Researcher: The target is a putative CheW protein from Ectothiorhodospiraceae: MSDAQESLSCFIVPVTEHHLLLPQPAVAEVVTQQFMREIPGAPPWLTGLVEWRNEQVPVVSVETLMGAAPEPRNRLQRMLVMHGLEQFPGLTYYALQVRGIPHPLKIRPQDLEASSEPDPGDGSIARRVRASGVTCLIPTLERIEGLLKEYLQRL

The starting design is a 65-residue minibinder: MKKKHRRLLERLLARYGEDPIPGTAFAFLFFQTLIYQAQAVKAGRPQLPMTPTQERELRRYLREP

Structure prediction before any mutation:
């Protein structure tokens, strides 16, 4: 279906080996940090905590959640602070580890082509697409928030 | 925002996380956008008015007239 109301405001976001495609309303802020504190015993995809606006915000690597090896830590990290949905209490914000500057764009249905690449089996990626020639992953944000909630409730 | 649209967004947000949204990648992004817009409205952040297409598709998803 095409009409003037079908464009969606999104960010295309570079990560280490991929690009993410995210709805713009999910994004709170792009942040560059000097330090990320490690969480002893945390799973590899939960790369650490950062202080943002007087809150401790958990940082997730989508690629590590997909099975990639964790990246070596460095002193300067860029992250994308995401709004948490209120049906996961105690998770007002979380962040995604990113490698580049998120690029805003408007997405129409014709801008997306299905990718033939297999999806990972863990459910963290909802769709693989080509968006204006760029291969993108659309993460299952509710599953990522759910994994964070499960971990935080066990502490 | 109109009262009718706020009620639809509240219903959508209450159902978030129950099942994956079926359909195309665009449909997934469309509903994901609405979910986060609903959260923004609940939190008092400004959002653009719901379009007629958004209202129609959301009513269909929620099984409302």

Where do they meet?

Modeller: The binder's second helix lies along a hydrophobic stretch of the target that includes Leu8, Leu21, Pro25, Leu85, Ile138 and Leu141, bordered by charged residues. These structures and outcomes are model predictions, with no experimental testing behind them.

Researcher: The first trial is L29V. The binder's Leu29 rests against the target's Leu21 and Ile138. What happens?

Modeller: It is predicted to be neutral. Valine keeps Ile138 and trades Leu21 for Leu8, apparently an even exchange. The start remains the working design.

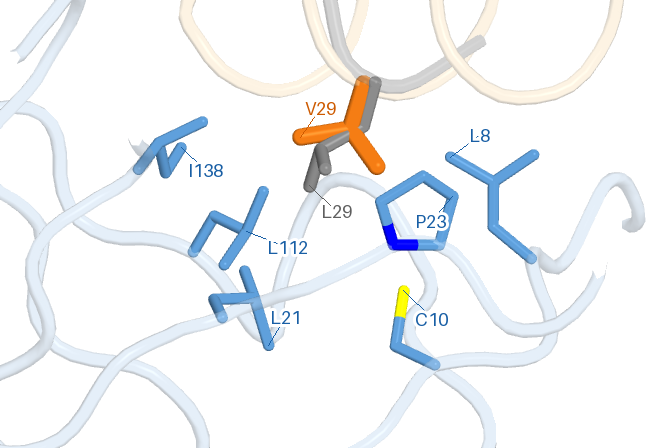
L29V near target Leu8, Leu21 and Ile138, with the old side chain gray, the new one orange and target residues blue. In every panel, a dashed line is a polar contact in that particular model; the text goes by what most predictions agree on, which may be fewer bonds.

Researcher: And R45S? This loop arginine packs and hydrogen-bonds with the target's His83.

Modeller: It is predicted to weaken binding and is dropped. Serine, probably too short, has no lasting target contact, and new hydrogen bonds elsewhere do not compensate.

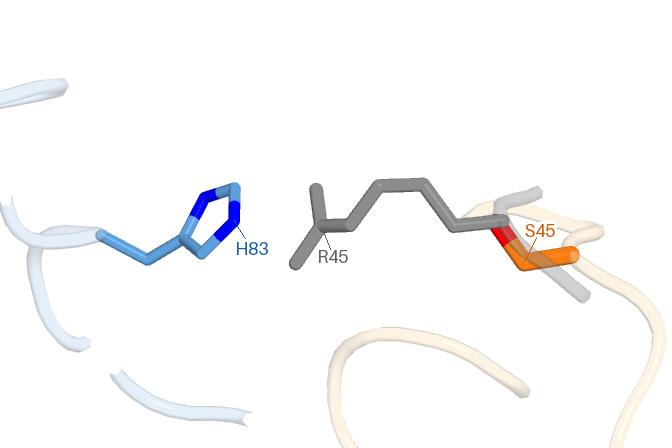
R45S beside target His83.

Researcher: What about F30Y with Y36R? Phe30 touches target Leu8, while Tyr36 covers target Pro25, Ala26, Leu85 and Leu141 and hydrogen-bonds to Glu145.

Modeller: The pair is predicted to impair binding severely and is discarded. The binder sits differently, with Tyr30 reaching target Ser9, Pro23 and Pro25, and Arg36 leaving its patch for a salt bridge with Glu142. Losing the ring's packing may be responsible, but this trial cannot separate the mutations.

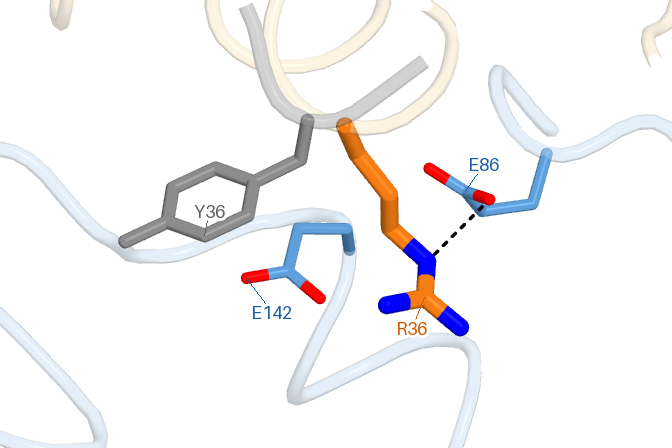
Y36R with target Glu86 and Glu142, the old binder overlaid on the new pose.

Researcher: Next come F26V and F28M. Phe26 contacts the target's Glu6, Leu8, Ile107, Arg108, Pro109 and Leu112; Phe28 meets its Ala126 and Ile138.

Modeller: This ranks lower, so both phenylalanines stay. Val26 retains only Leu112, while Met28 lies against Arg127, Ile138 and Thr140. The vacated space at 26 is the likelier cause, though both changed together.

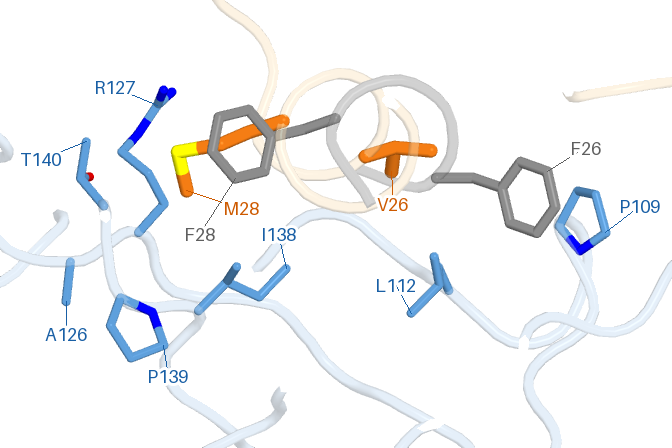
F26V and F28M near target Leu112, Arg127, Ile138 and Thr140.

Researcher: How does Q39L fare? Gln39 leans on target Leu85.

Modeller: It is predicted to diminish binding sharply and is rejected. Leucine touches Leu85 and Glu86, but the binder shifts, losing target contacts at Pro23, Ala126 and Arg127. A branched hydrophobic group may fit awkwardly at this acidic edge.

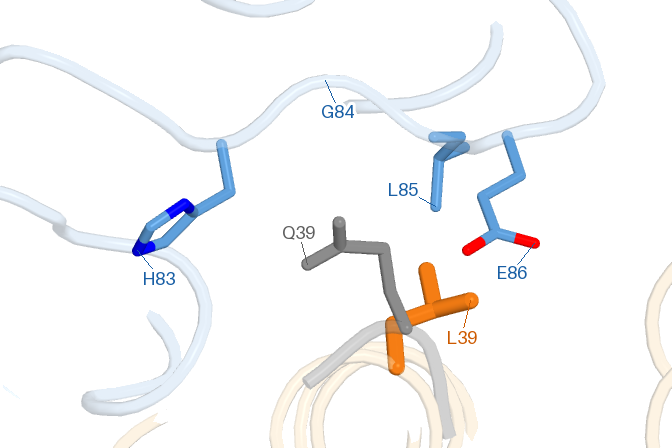
Q39L beside target Leu85 and Glu86.

Researcher: Now Y36E alone, replacing the ring that spans target Pro25 to Leu141?

Modeller: That is predicted to be strongly deleterious, so tyrosine stays. Glu36 finds no stable partner, the pose shifts, and binder Tyr16 and Ile35 lose target Leu85. Like arginine, glutamate probably suits this hydrophobic patch poorly, and target Glu145 may repel it.

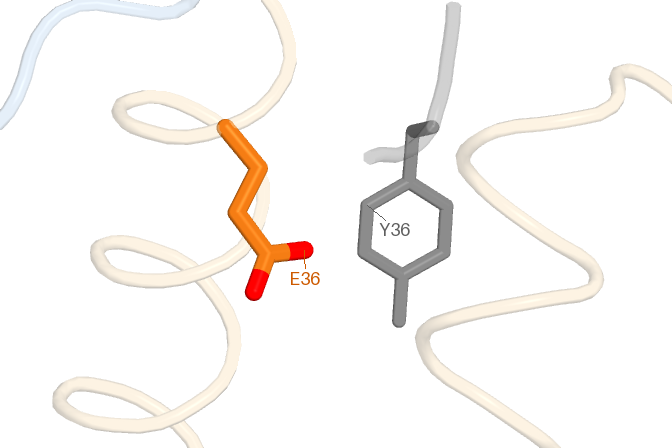
Y36E, with the old binder overlaid on the new pose and no target residue close enough to draw.

Researcher: What of A25H, where alanine touches target Arg127?

Modeller: It ranks about level and is not kept. Histidine adds Val129, but neighbouring contacts are both gained and lost, perhaps cancelling out.

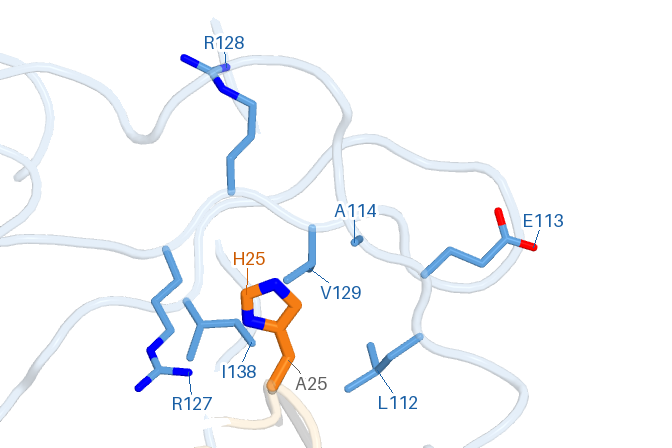
A25H near target Arg127 and Val129.

Researcher: And R45Q, at the arginine that holds target His83?

Modeller: It is predicted to impair binding, leaving the start as the working design. Glutamine loses His83, and binder Tyr16 again loses target Leu85. Although polar, it seems, like serine, to lack arginine's reach.

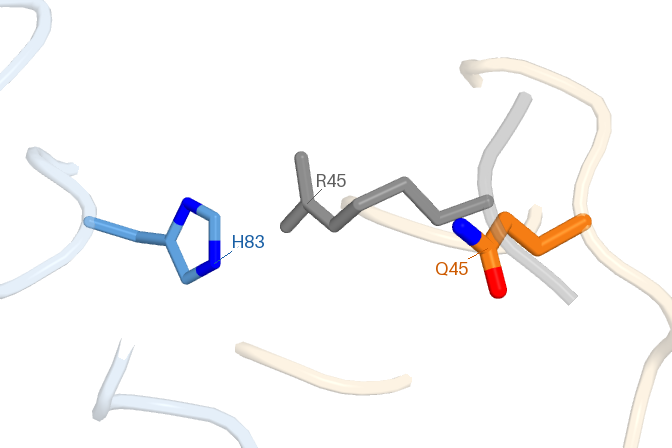
R45Q beside target His83.

Researcher: L9F and R15S are in the first helix, where neither original residue consistently touches the target. The result?

Modeller: Together they are predicted to improve binding, and this becomes the working design. Phe9 only grazes target Arg127, and Ser15 has no lasting contact. The pose shifts: binder Lys2 forms a salt bridge with target Glu86, binder His5 hydrogen-bonds to target Glu142, and binder Tyr16 leaves target Leu85 and Glu142 for Pro109. The benefit may come from reseating this helix, but neither mutation can be credited alone.

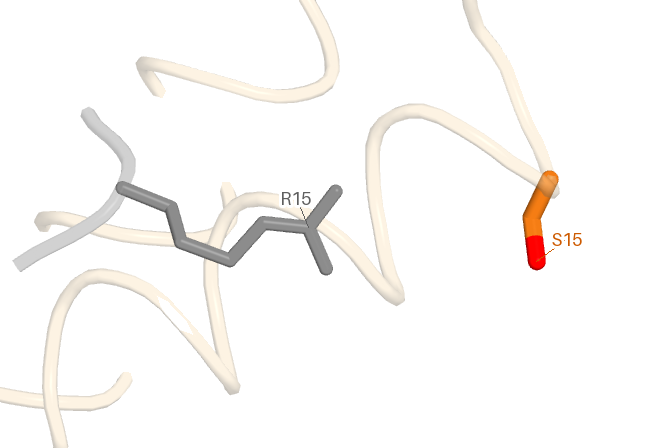
R15S, with the old binder overlaid on the new pose and no target residue within drawing range.

Researcher: What about F28M by itself? Phe28 now lies on target Arg127, Ile138 and Thr140.

Modeller: It is predicted to be neutral and is not adopted. Methionine gives up Ile138, which binder Leu29 picks up. This tolerance points to F26V as the earlier problem, although the background has changed.

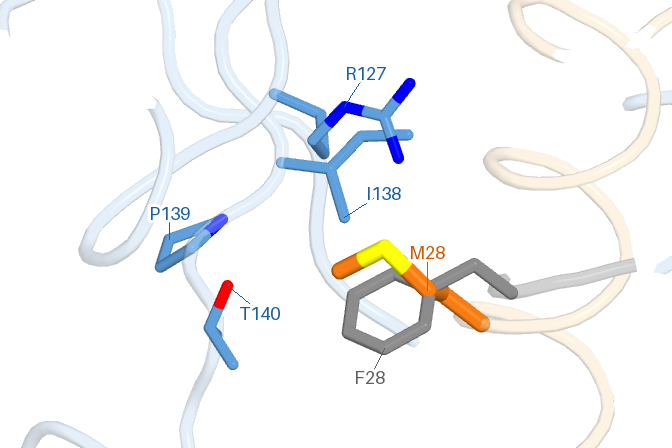
F28M near target Arg127, Ile138 and Thr140.

Researcher: And F30Y with Q37F? Phe30 meets target Glu6 and Leu8; Gln37 brushes target Pro25.

Modeller: The ranking hardly moves, and neither is kept. Tyr30 adds a hydrogen bond to Glu6 and Phe37 packs against Pro25, without evident gain. Tyrosine seems acceptable at 30, casting further suspicion on Y36R earlier.

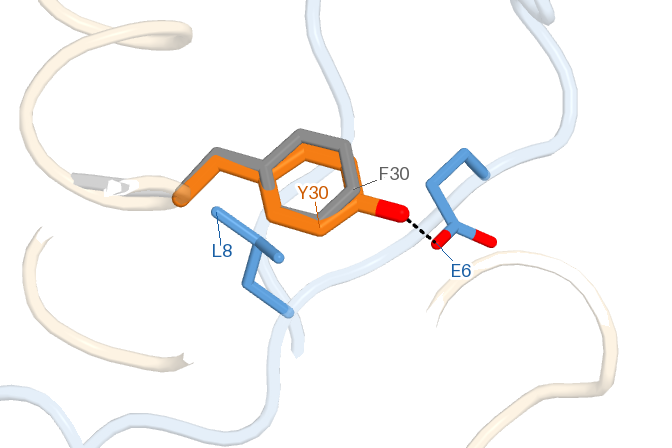
F30Y beside target Glu6 and Leu8.

Researcher: How about P22V? Pro22 sits against the target's Leu112 and Glu113.

Modeller: It is predicted to strengthen binding and joins the working design. Valine touches the same residues, and binder Tyr16 loses target Pro109, so contacts do not explain the gain. Releasing proline's backbone constraint might help the helix settle.

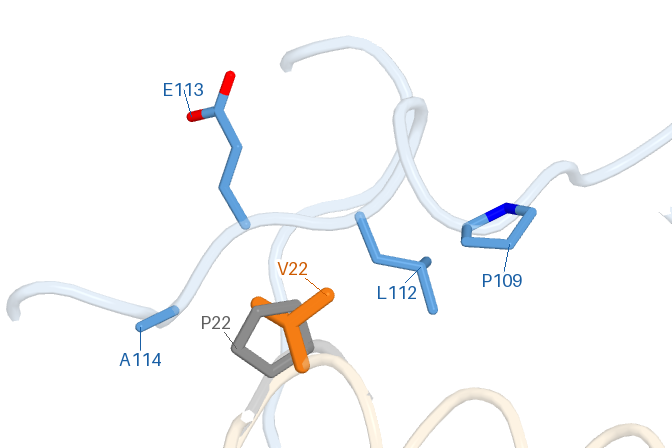
P22V beside target Leu112 and Glu113.

Researcher: And I21V, where isoleucine contacts target Ala114?

Modeller: It ranks about the same, so isoleucine stays. Valine still reaches Ala114, suggesting the extra carbon contributes little.

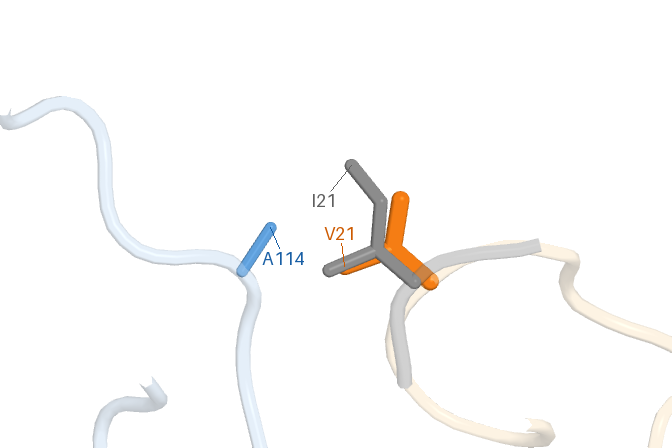
I21V beside target Ala114.

Researcher: What does L29I do? Leu29 now nestles among target Leu8, Cys10, Leu21 and Ile107.

Modeller: It is predicted to be neutral and is set aside. Isoleucine swaps Cys10 and Ile107 for Leu112 and Ile138. As with valine, this surface appears to accept different aliphatic shapes.

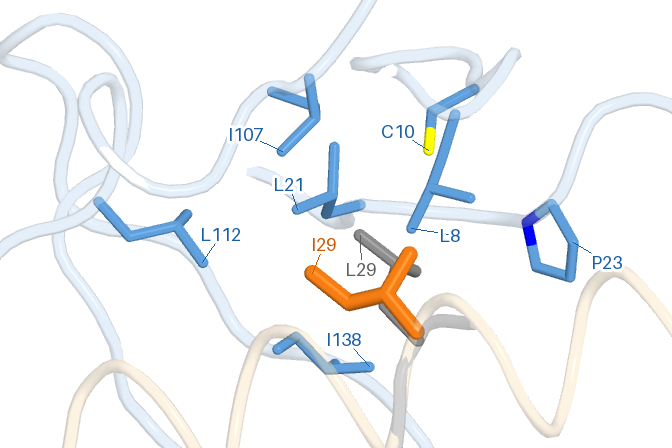
L29I among target Leu8, Cys10, Leu21, Ile107, Leu112 and Ile138.

Researcher: And A25I with Q39S? Ala25 skims target Leu112, Val129 and Ile138; Gln39 still touches target Leu85.

Modeller: Predicted binding is essentially unchanged, as is the working design. Ile25 packs against Val129, while Ser39 only brushes Gly84 and Leu85. In this pairing, a small polar residue at 39 seems tolerated where leucine was not.

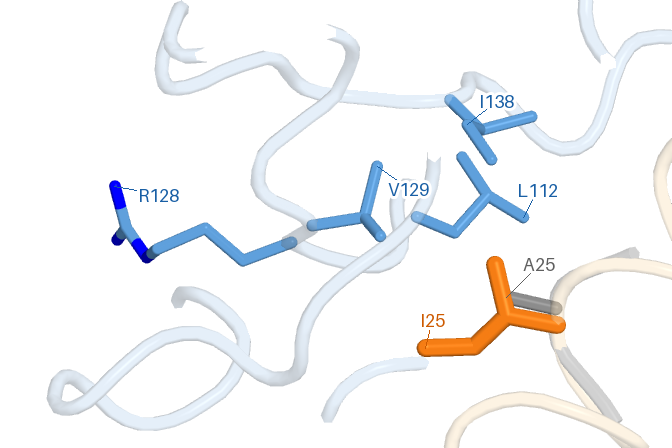
A25I near target Leu112, Val129 and Ile138.

Researcher: What about Q32Y with Q37H? Gln32 packs against target Leu141 and hydrogen-bonds to its backbone and that of Pro139; Gln37 grazes target Pro25.

Modeller: The pair ranks level and is not retained. Tyr32 keeps Leu141, loses Pro139 and gains Leu85 and a hydrogen bond to Glu142, while His37 meets Pro25. Binder Lys2 and His5 lose their polar links, possibly offsetting those gains.

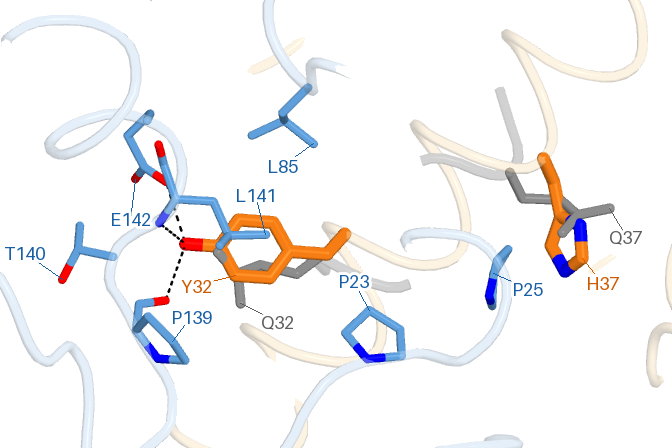
Q32Y and Q37H near target Pro25, Leu85, Pro139, Leu141 and Glu142.

Researcher: Which design is best overall?

Modeller: The one carrying L9F, R15S and P22V, which ranks far higher than the start and has a confidently predicted interface: MKKKHRRLFERLLASYGEDPIVGTAFAFLFFQTLIYQAQAVKAGRPQLPMTPTQERELRRYLREP

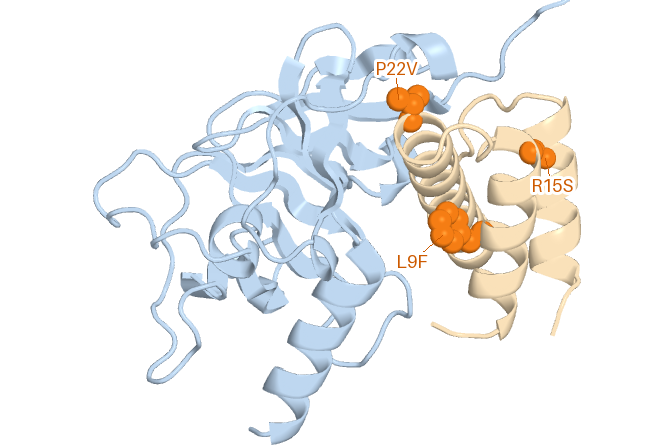
The final complex, with the target pale blue, the binder pale orange and side chains differing from the start as orange spheres.

Researcher: So what does this target want?

Modeller: The predictions favor an aromatic binder Tyr36 over target Pro25, Ala26, Leu85 and Leu141, probably a bulky Phe26 between target Leu8 and Leu112, and a long Arg45 reaching target His83. On the binder, they also favor valine over proline at 22, Phe9 with Ser15, an aliphatic residue at 29 and a polar one at 39. Binder Gln32 bonds to the target's backbone, though tyrosine seems tolerated, and positions 21, 25, 28, 30 and 37 allow some variation. Avoid charge at 36, leucine at 39 and shortening at 45 or, probably, 26. Added contacts alone do not reliably improve predicted binding.